An arginine on one of the target's helices lies at the heart of this site, where the starting binder meets it with hydrophobic, hydrogen-bonding and acidic side chains at once. The target is a GGDEF domain-like regulator protein from Ramlibacter tataouinensis, and the binder is a 63-residue, three-helix minibinder. Every structure and outcome here is a computational prediction, with no binding measurements behind it.

Target sequence: MLADWAWGTALRWRAPAGRGHRDPSSGLLQKEGFLQQATALAQDCREQGLPLSAAVFDFPDLLEVHRMYGSRISSQLLDRLGRSLWRAAGRSGLAGRTGPTQFALALPRLTQAQARAQVQRVLGKVPCVELDAGGDELVLVADFLVAQIQGGGFEALFHRLRAGLSRVQERRLRIERYLESAPASLTRPAELH

Starting binder: LEERTKKRLFLTVAEEAPGAEDMSDEELAAIFLEIDKMAEGFSPREKARFANELVDELQKLKE

The two are predicted to dock like this:
């Protein structure tokens, strides 16, 4: 027999706020509900011969903001981020929080180029979210990738984008370490200056 | 945090450069350093606006 807390948890997961639970900090769909709804949306687009694109985001500095400024500031940032991503999804799209710092969009009727342009129109050419925190200017920069579904299901596209984003982030970390740890005798002046 | 913000902004710009897919890590780092010098003294918000302008110009060149 299930305990009362298990029943209460199951009822919250089935709340009539649409398909799947929403993350309270961002207001976005939780991962499972996002993927279920995005899969259905992608199938609808395929049946109509219409494109569908996905975008994946990571805001790794969100953890640092929480550590440095506390839960109130990080909640304000998550709320602003959720609203911005919801706007980027548009009336026909979906937005989800797919991990602690990870977010995704499903963008129906848009090619890869159109989806990228829509994300950049809402979040900026270098996608980011800004917040003033006690006199500090916080700029939270996205690592992001966008692609159009070409075949297979939405989940396969989502996982390929997450893997691709991890590779981008690994390269950025290599470059960052190169810039910080190279001895002065091994670092030449930039010829581009 | 401010240093991380700068790195993410300017590496994003560097990755938009023509032929960036074929560039070495050292070539991307050189582009980063050039942008960093141009933005010396900018606040985080000014760096974000500068990065956005640079990407916007680069995207116009692709048209």
């Amino acid at each position: 027999m299930l305990a009362d807390w298990a029943w209460g948890t199951a009822l919250r997961w089935r709340a009539p706020a649409g398909r799947g639970h929403r993350d309270p900090s961002s207001g976005l769909l939780q991962k499972e509900g996002f993927l279920q709804q995005a899969t259905a949306l992608a199938q609808d687009c395929r049946e109509q011969g219409l494109p569908l694109s996905a975008a994946v985001f990571d805001f790794p500095d969100l953890l640092e903001v929480h550590r440095m400024y506390g839960s109130r500031i990080s909640s304000q940032l998550l709320d602003r981020l959720g609203r911005s991503l919801w706007r980027a999804a548009g009336r026909s799209g979906l937005a989800g929080r797919t991990g602690p710092t990870q977010f995704a969009l499903a963008l129906p009727r848009l090619t890869q180029a159109q989806a990228r342009a829509q994300v950049q129109r809402v979040l900026g050419k270098v996608p980011c979210v800004e917040l003033d925190a006690g006199g500090d200017e916080l700029v939270l920069v996205a690592d992001f990738l966008v692609a159009q579904i070409q075949g297979g299901g939405f989940e396969a596209l989502f996982h390929r984008l997450r893997a691709g984003l991890s590779r981008v982030q690994e390269r950025r970390l290599r470059i960052e370490r190169y810039l910080e740890s190279a001895p002065a005798s091994l670092t030449r002046p930039a010829e581009l200056h | 945090l401010e240093e991380r913000t700068k790195k993410r902004l300017f590496l994003t710009v560097a990755e938009e450069a023509p032929g960036a897919e074929d560039m070495s890590d050292e070539e991307l780092a050189a582009i980063f350093l050039e942008i960093d010098k141009m933005a010396e003294g900018f606040s985080p918000r000014e760096k974000a606006r500068f990065a956005n302008e640079l990407v916007d110009e680069l995207q116009k060149l692709k048209e």

That arginine is the target's R172. The binder's first helix runs past it and across the target's strand residues V139 and V141, with the binder's N-terminus beside target D61. The second helix lies along target I175, Y178 and L179, and the third reaches the loop holding K125 and V126.

Each step changes the best design so far, called the reference, and is judged against it. The starting binder is the first reference.

## Step 1: Alanine at position 34

E34->A, in the binder's second helix, scores level with the reference. The glutamate only grazes target L192, and alanine has no lasting contact with the target. This acid seems to contribute little, and the reference stays as it is.

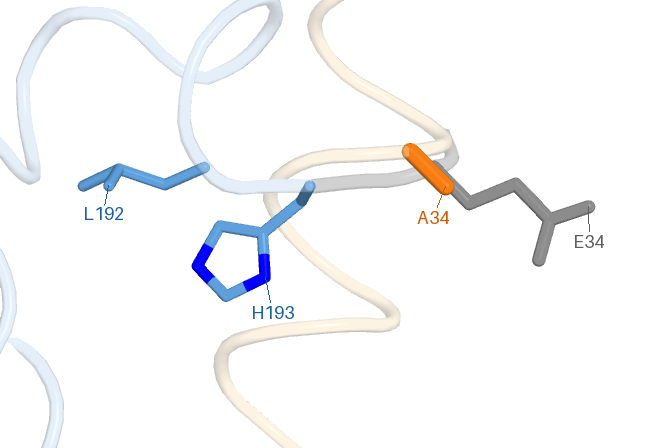
E34->A near target L192 and H193, with the old side chain in gray, the new one in orange and target residues in blue. Dashes in these pictures mark polar contacts in a single prediction; the text counts only contacts that most of the models share.

## Step 2: Glutamate at position 30

A30->E, one turn earlier on the same helix, makes no appreciable difference in silico. Alanine brushes target L192, while the longer, charged glutamate settles on no partner. A new charge with nothing to pair with has little to offer, and the change is set aside.

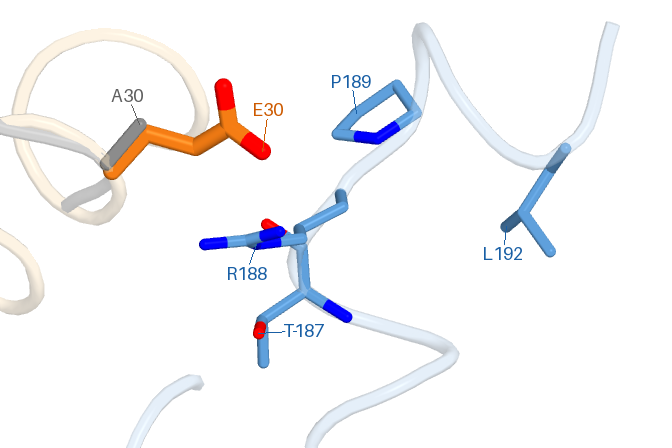
A30->E with target T187, R188, P189 and L192.

## Step 3: Positions 26 and 31

Together, E26->G and I31->T in the second helix score below the reference. Binder E26 rests against the ring of target Y178, a contact that glycine almost entirely gives up. Position 31 stays clear of the target as either residue.

The lost packing is one plausible cause. Another is that glycine and threonine both favor a helix less than the residues they replace. The pair cannot be separated, and neither is kept.

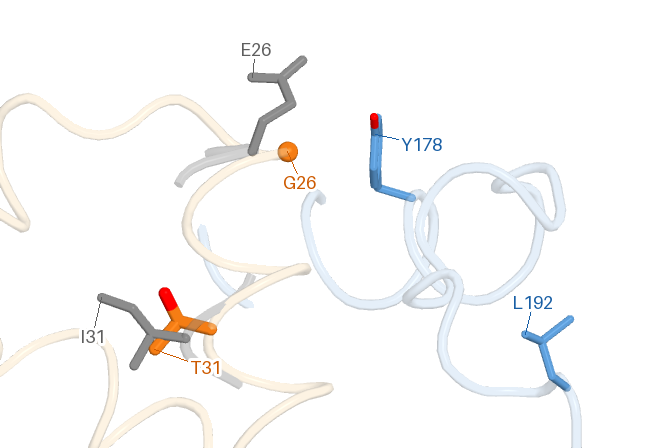
E26->G and I31->T with target Y178 and L192.

## Step 4: Leucine at position 52

With N52->L in the third helix, the modelled interaction gets much weaker. The asparagine lies against target K125 and hydrogen-bonds to the backbone of K125 and V126. Leucine has no polar atoms in its side chain and only leans on V126.

Farther away, binder L1 picks up target L138, but binder T12, E16 and S43 lose their polar links to target R172, R116 and E137. The size of the drop may reflect this wider disturbance more than the local hydrogen bonds alone. The reference keeps N52.

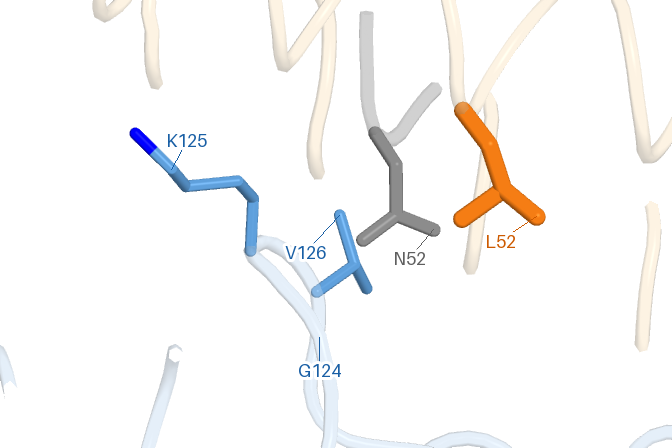
N52->L with target G124, K125 and V126.

## Step 5: Leucine at position 32

F32->L leaves the modelled interaction about where it was. Both side chains sit against target L179 from the binder's second helix, so an aromatic ring appears unnecessary for this hydrophobic contact. Binder L1 and R4 lose some packing on target V65 and D61 without evident cost. F32 remains.

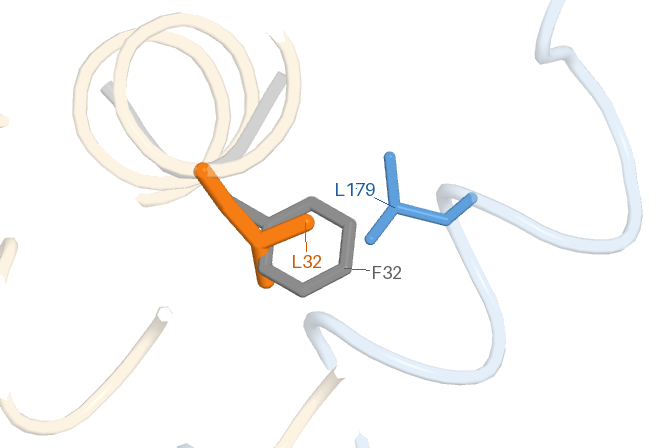
F32->L with target L179.

## Step 6: Tyrosine at position 1

L1->Y, at the binder's N-terminus, underperforms the reference by a wide margin in silico. Leucine nestles against target D61, E64, V65 and M68. Tyrosine lets go of E64, keeps the others, reaches L138 and adds a hydrogen bond to the backbone of V139.

The contacts look richer and so do not explain the result. Perhaps the bulky, rigid ring fits this patch poorly. The change is discarded.

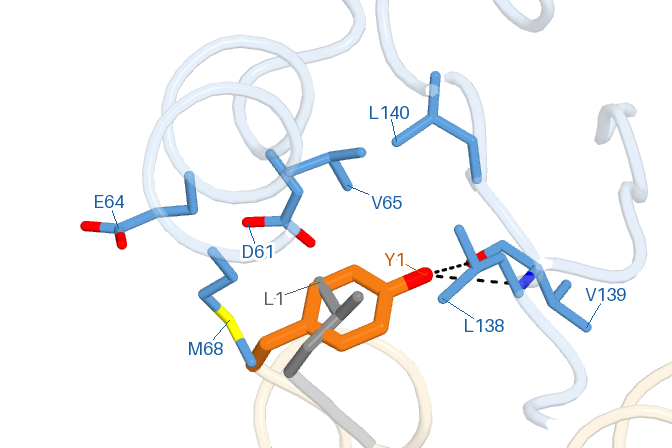
L1->Y with target D61, E64, V65, M68, L138 and V139.

## Step 7: Methionine at position 1

L1->M scores above the reference. Methionine touches the same target residues as leucine, namely D61, E64, V65 and M68, and the nearby binder R4 now also lies against E64.

An unbranched, flexible side chain may follow this surface more closely than either branched leucine or a tyrosine ring. M1 becomes part of the reference.

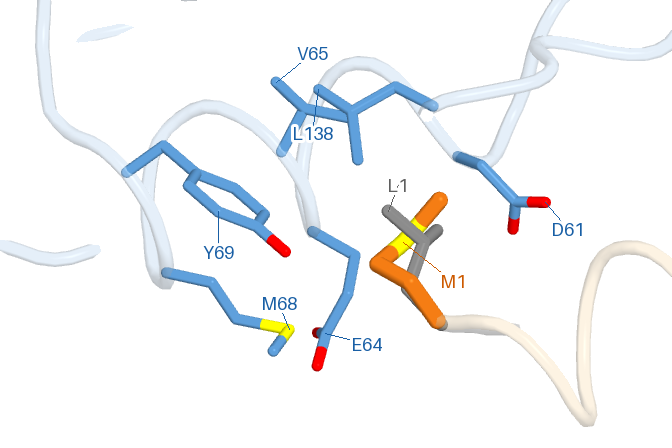
L1->M with target D61, E64, V65 and M68.

## Step 8: Arginine at position 34

E34->R outperforms the reference in silico. Neither residue holds a stable contact with the target, so the contacts leave the gain unexplained.

Alanine here made no difference, which argues against removal of the acid as the whole reason. The positive charge might help at a distance, for instance with target E191, or steady the binder's own helix. R34 is carried forward alongside M1.

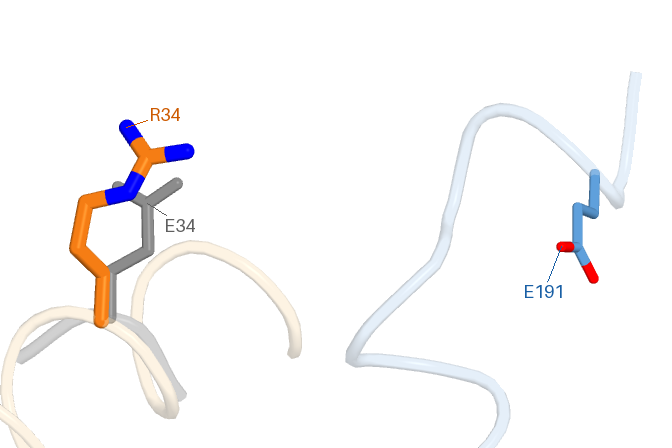
E34->R with target E191.

## Step 9: Asparagine at position 4

R4->N, in the first helix, scores about the same as the reference. Arginine lies across target D61 and E64 and forms a salt bridge with D61. Asparagine still touches D61 and hydrogen-bonds to both acids.

Binder E15 and the backbone of A20 lose contacts with target R172 and R171, again without evident cost. The positive charge at position 4 appears dispensable, but with nothing gained, R4 stays.

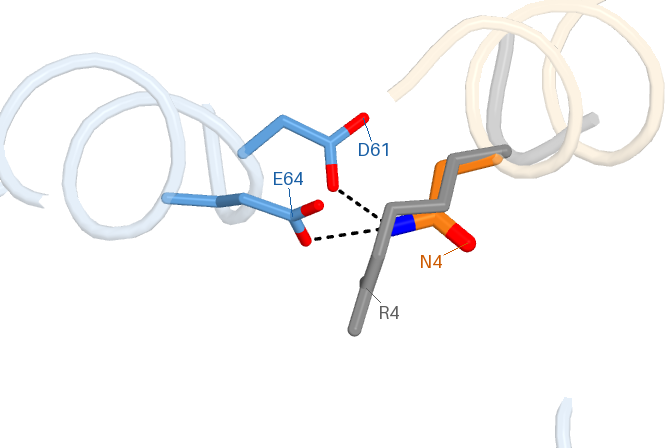
R4->N with target D61 and E64.

## Step 10: Valine at position 33

The modelled interaction holds steady with L33->V. Leucine reaches from the second helix to target L179, whereas the shorter valine hardly gets there. This contact seems peripheral, perhaps because binder F32 also covers L179. The reference is unchanged.

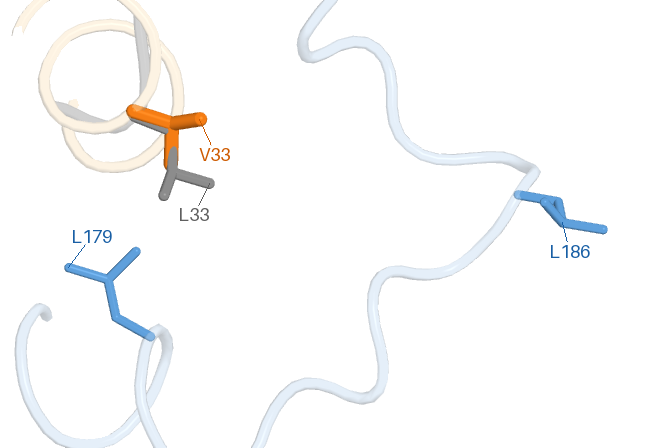
L33->V with target L179 and L186.

## Step 11: Aspartate at position 15

E15->D, in the first helix, performs on a par with the reference in silico. Glutamate both lies against target R172 and forms a salt bridge with it. Aspartate, one carbon shorter, gives up the packing but preserves the charge pair, which may be all this position needs. E15 is retained.

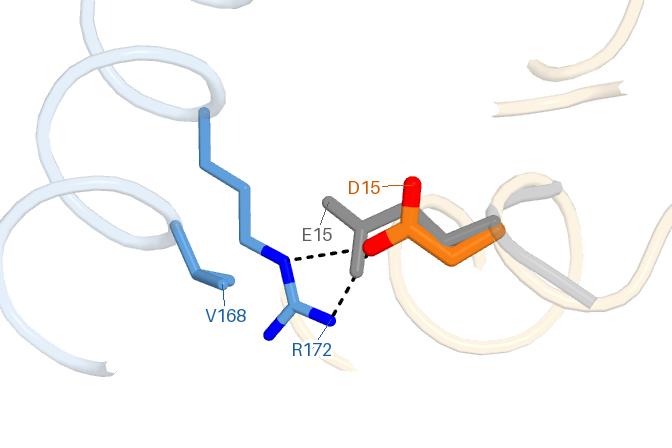
E15->D with target V168 and R172.

## Step 12: Positions 11 and 48

When L11->F and A48->R are made together, the modelled interaction gets stronger. In the first helix, phenylalanine occupies leucine's place against target R172, I175 and E176, offering them a broader, flatter surface. In the third helix, alanine only skims target C128, E130 and V139. Arginine lies on V139 and forms salt bridges with E130 and E137.

Elsewhere, binder K7 switches its salt bridge from target E180 to E176, and the backbone of binder S24 bonds to target R171. Binder S43 loses its hydrogen bond to E137, E15 loses its packing on R172, and R8 comes close to the like-charged R172.

Both changes make chemical sense, but neither is tested alone, so the credit belongs to the pair. F11 and R48 join M1 and R34 in the reference.

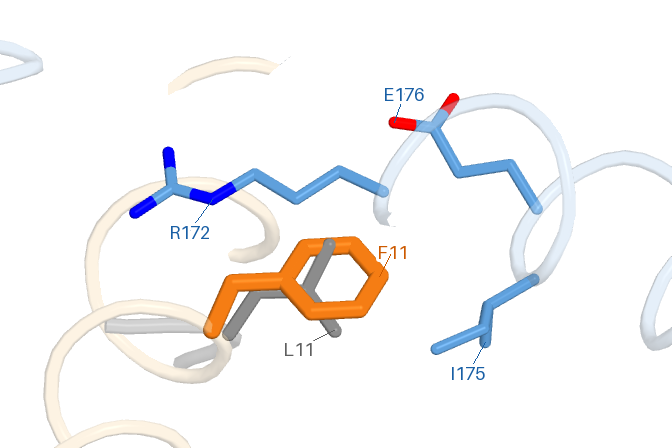
L11->F with target R172, I175 and E176.

## Step 13: Positions 48 and 52

R48->H with N52->M, both in the third helix, scores roughly even with the reference. Histidine gives up the salt bridges to target E130 and E137 and touches the area only lightly. Methionine lies on target V126 without the asparagine's backbone hydrogen bonds, and binder T12 loses its bond to target R172.

The contacts do not explain why so many losses cost so little. The result cautions against crediting step 12 to the R48 salt bridges, or blaming step 4 solely on the missing hydrogen bonds. Flexible methionine may be easier to accommodate than leucine. Neither change is adopted.

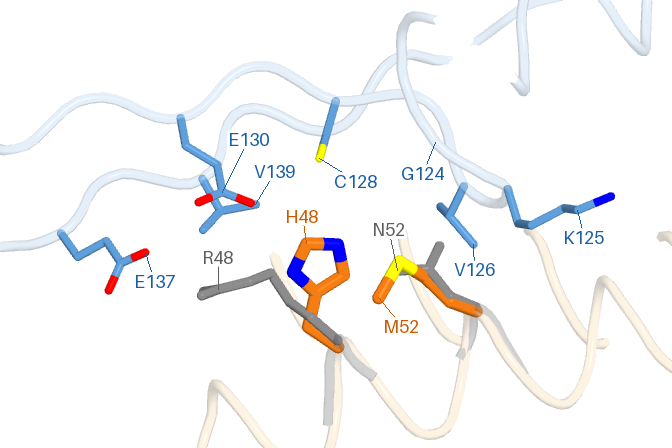
R48->H and N52->M with target K125, V126, E130, E137 and V139.

## Step 14: Positions 29 and 32

A29->I combined with F32->W scores far below the reference. Isoleucine adds target I175 to alanine's contact with Y178, and tryptophan stays on L179. Binder K7 swings back from target E176 to E180, and the S24 backbone bond to target R171 disappears, among other shifts.

Larger side chains on the same face of the second helix may crowd it against the target. Position 32 accepted a smaller residue in step 5, but that does not tell us which enlargement is responsible here. Both are dropped.

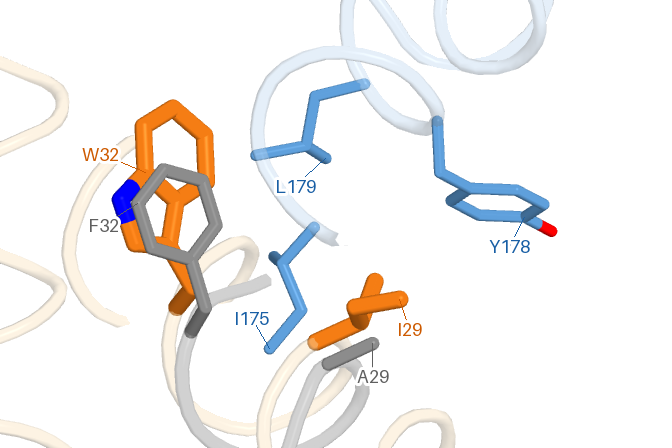
A29->I and F32->W with target I175, Y178 and L179.

## Step 15: Isoleucine at position 12

T12->I, in the first helix, underperforms in silico. Threonine does double duty, touching target V126 while its hydroxyl hydrogen-bonds to R172. Isoleucine manages only the hydrophobic part.

Binder K7, R8 and S24 also lose polar links to target E176, D143 and R171. A small polar residue probably suits this charged neighborhood better, although step 13 shows that the R172 bond can lapse without a net penalty. T12 is kept.

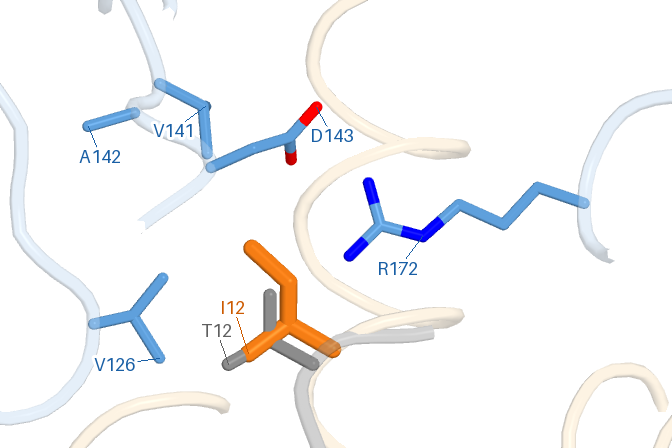
T12->I with target V126, V141, D143 and R172.

## Step 16: Methionine at position 8

R8->M makes the modelled interaction far weaker. From the first helix, the arginine lies over target P60, D61 and V141 and forms salt bridges with D61 and D143, at the price of sitting near R172. Methionine removes that like-charge encounter and touches P60, V141, A142, D143 and R172, but cannot pair with either acid.

Binder R4 also loses target E64, and T12 its bond to R172. Some new packing around the binder's N-terminus does not compensate. The likely lesson is that these target acids need a positive partner here, and R8 stays.

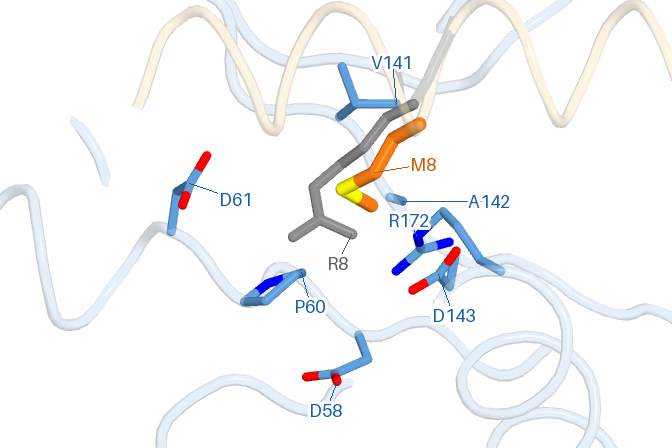
R8->M with target P60, D61, V141, D143 and R172.

## Step 17: Positions 5 and 15

T5->H together with E15->D falls far short of the reference in silico. Like threonine, histidine touches target V139 and hydrogen-bonds to its backbone, and it also reaches L138. Aspartate now pairs with target R171 instead of R172. Binder R4, K7 and T12 lose polar links to target E64, E176 and R172.

E15->D alone was neutral in step 11, so suspicion falls on histidine, whose ring may displace the first helix from the target strand. That earlier comparison used a different reference, however, and a joint effect remains possible. Neither change is carried forward.

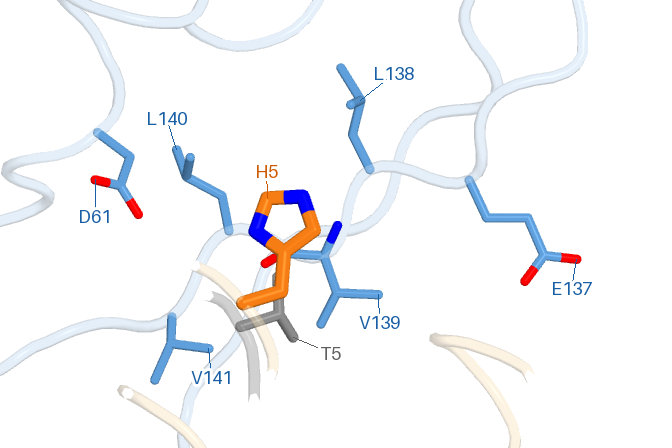
T5->H with target D61, L138, V139 and V141.

## Step 18: Glycine at position 4

R4->G scores much the same as the reference. The arginine's salt bridges to target D61 and E64 vanish, and glycine makes only glancing contact with D61. Binder M1 rearranges, trading its packing on target E64 and M68 for contact with L140 and a backbone hydrogen bond to E64.

As with asparagine, the design tolerates losing this arginine, in sharp contrast to R8 one turn away. The reference stands.

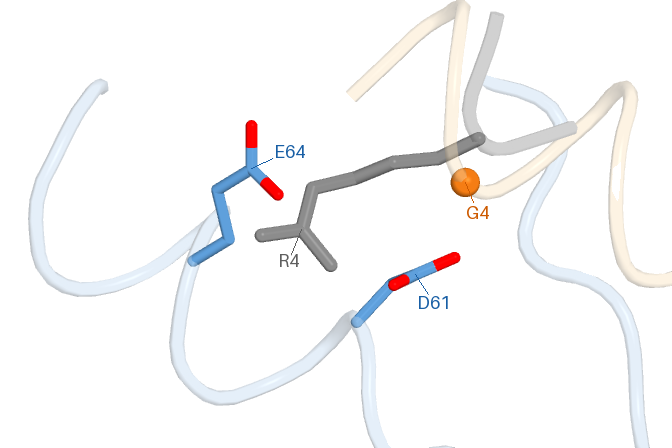
R4->G with target D61 and E64.

## The resulting design

The best design is the reference from step 12, carrying L1->M, L11->F, E34->R and A48->R. It scores far above the starting binder, and its interface is predicted with confidence.

Final binder: MEERTKKRLFFTVAEEAPGAEDMSDEELAAIFLRIDKMAEGFSPREKRRFANELVDELQKLKE

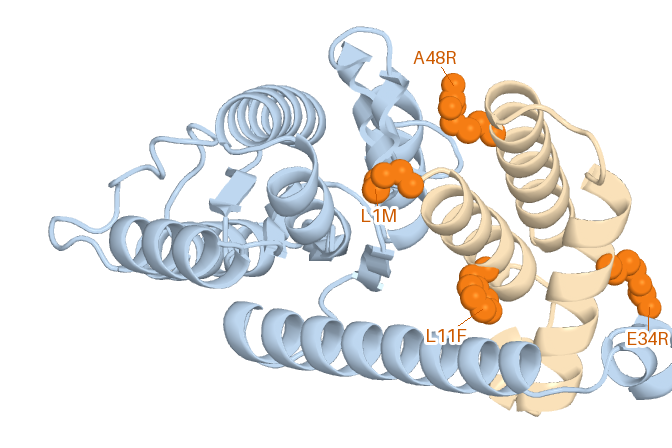
The whole final complex, with the target in pale blue, the binder in pale orange and the side chains that differ from the start as orange spheres.

## What this target wants

The predictions place much of the interface on the binder's first helix and N-terminus. They favor flexible methionine at position 1 against target V65 and M68, arginine at 8 between target D61 and D143, and threonine at 12 between V126 and R172. A small hydrogen-bonding residue at 5 appears to suit the V139 backbone, and either acid at 15 can pair with R172.

They also favor phenylalanine at 11 together with arginine at 48, and arginine at 34 for reasons the contacts do not reveal. Asparagine is the best-supported choice at 52, facing the backbone of target K125 and V126. Along target Y178 and L179, modest side chains at binder positions 29, 32 and 33 seem sufficient, while positions 4 and 30 accept the substitutions tried.

The predictions disfavor tyrosine at 1, hydrophobic replacements at 8 and 12, leucine at 52 and probably histidine at 5. They also disfavor enlarging 29 and 32 together, and combining glycine at 26 with threonine at 31. Overall, they favor side chains that match the local shape and charge over those that simply touch more of the target.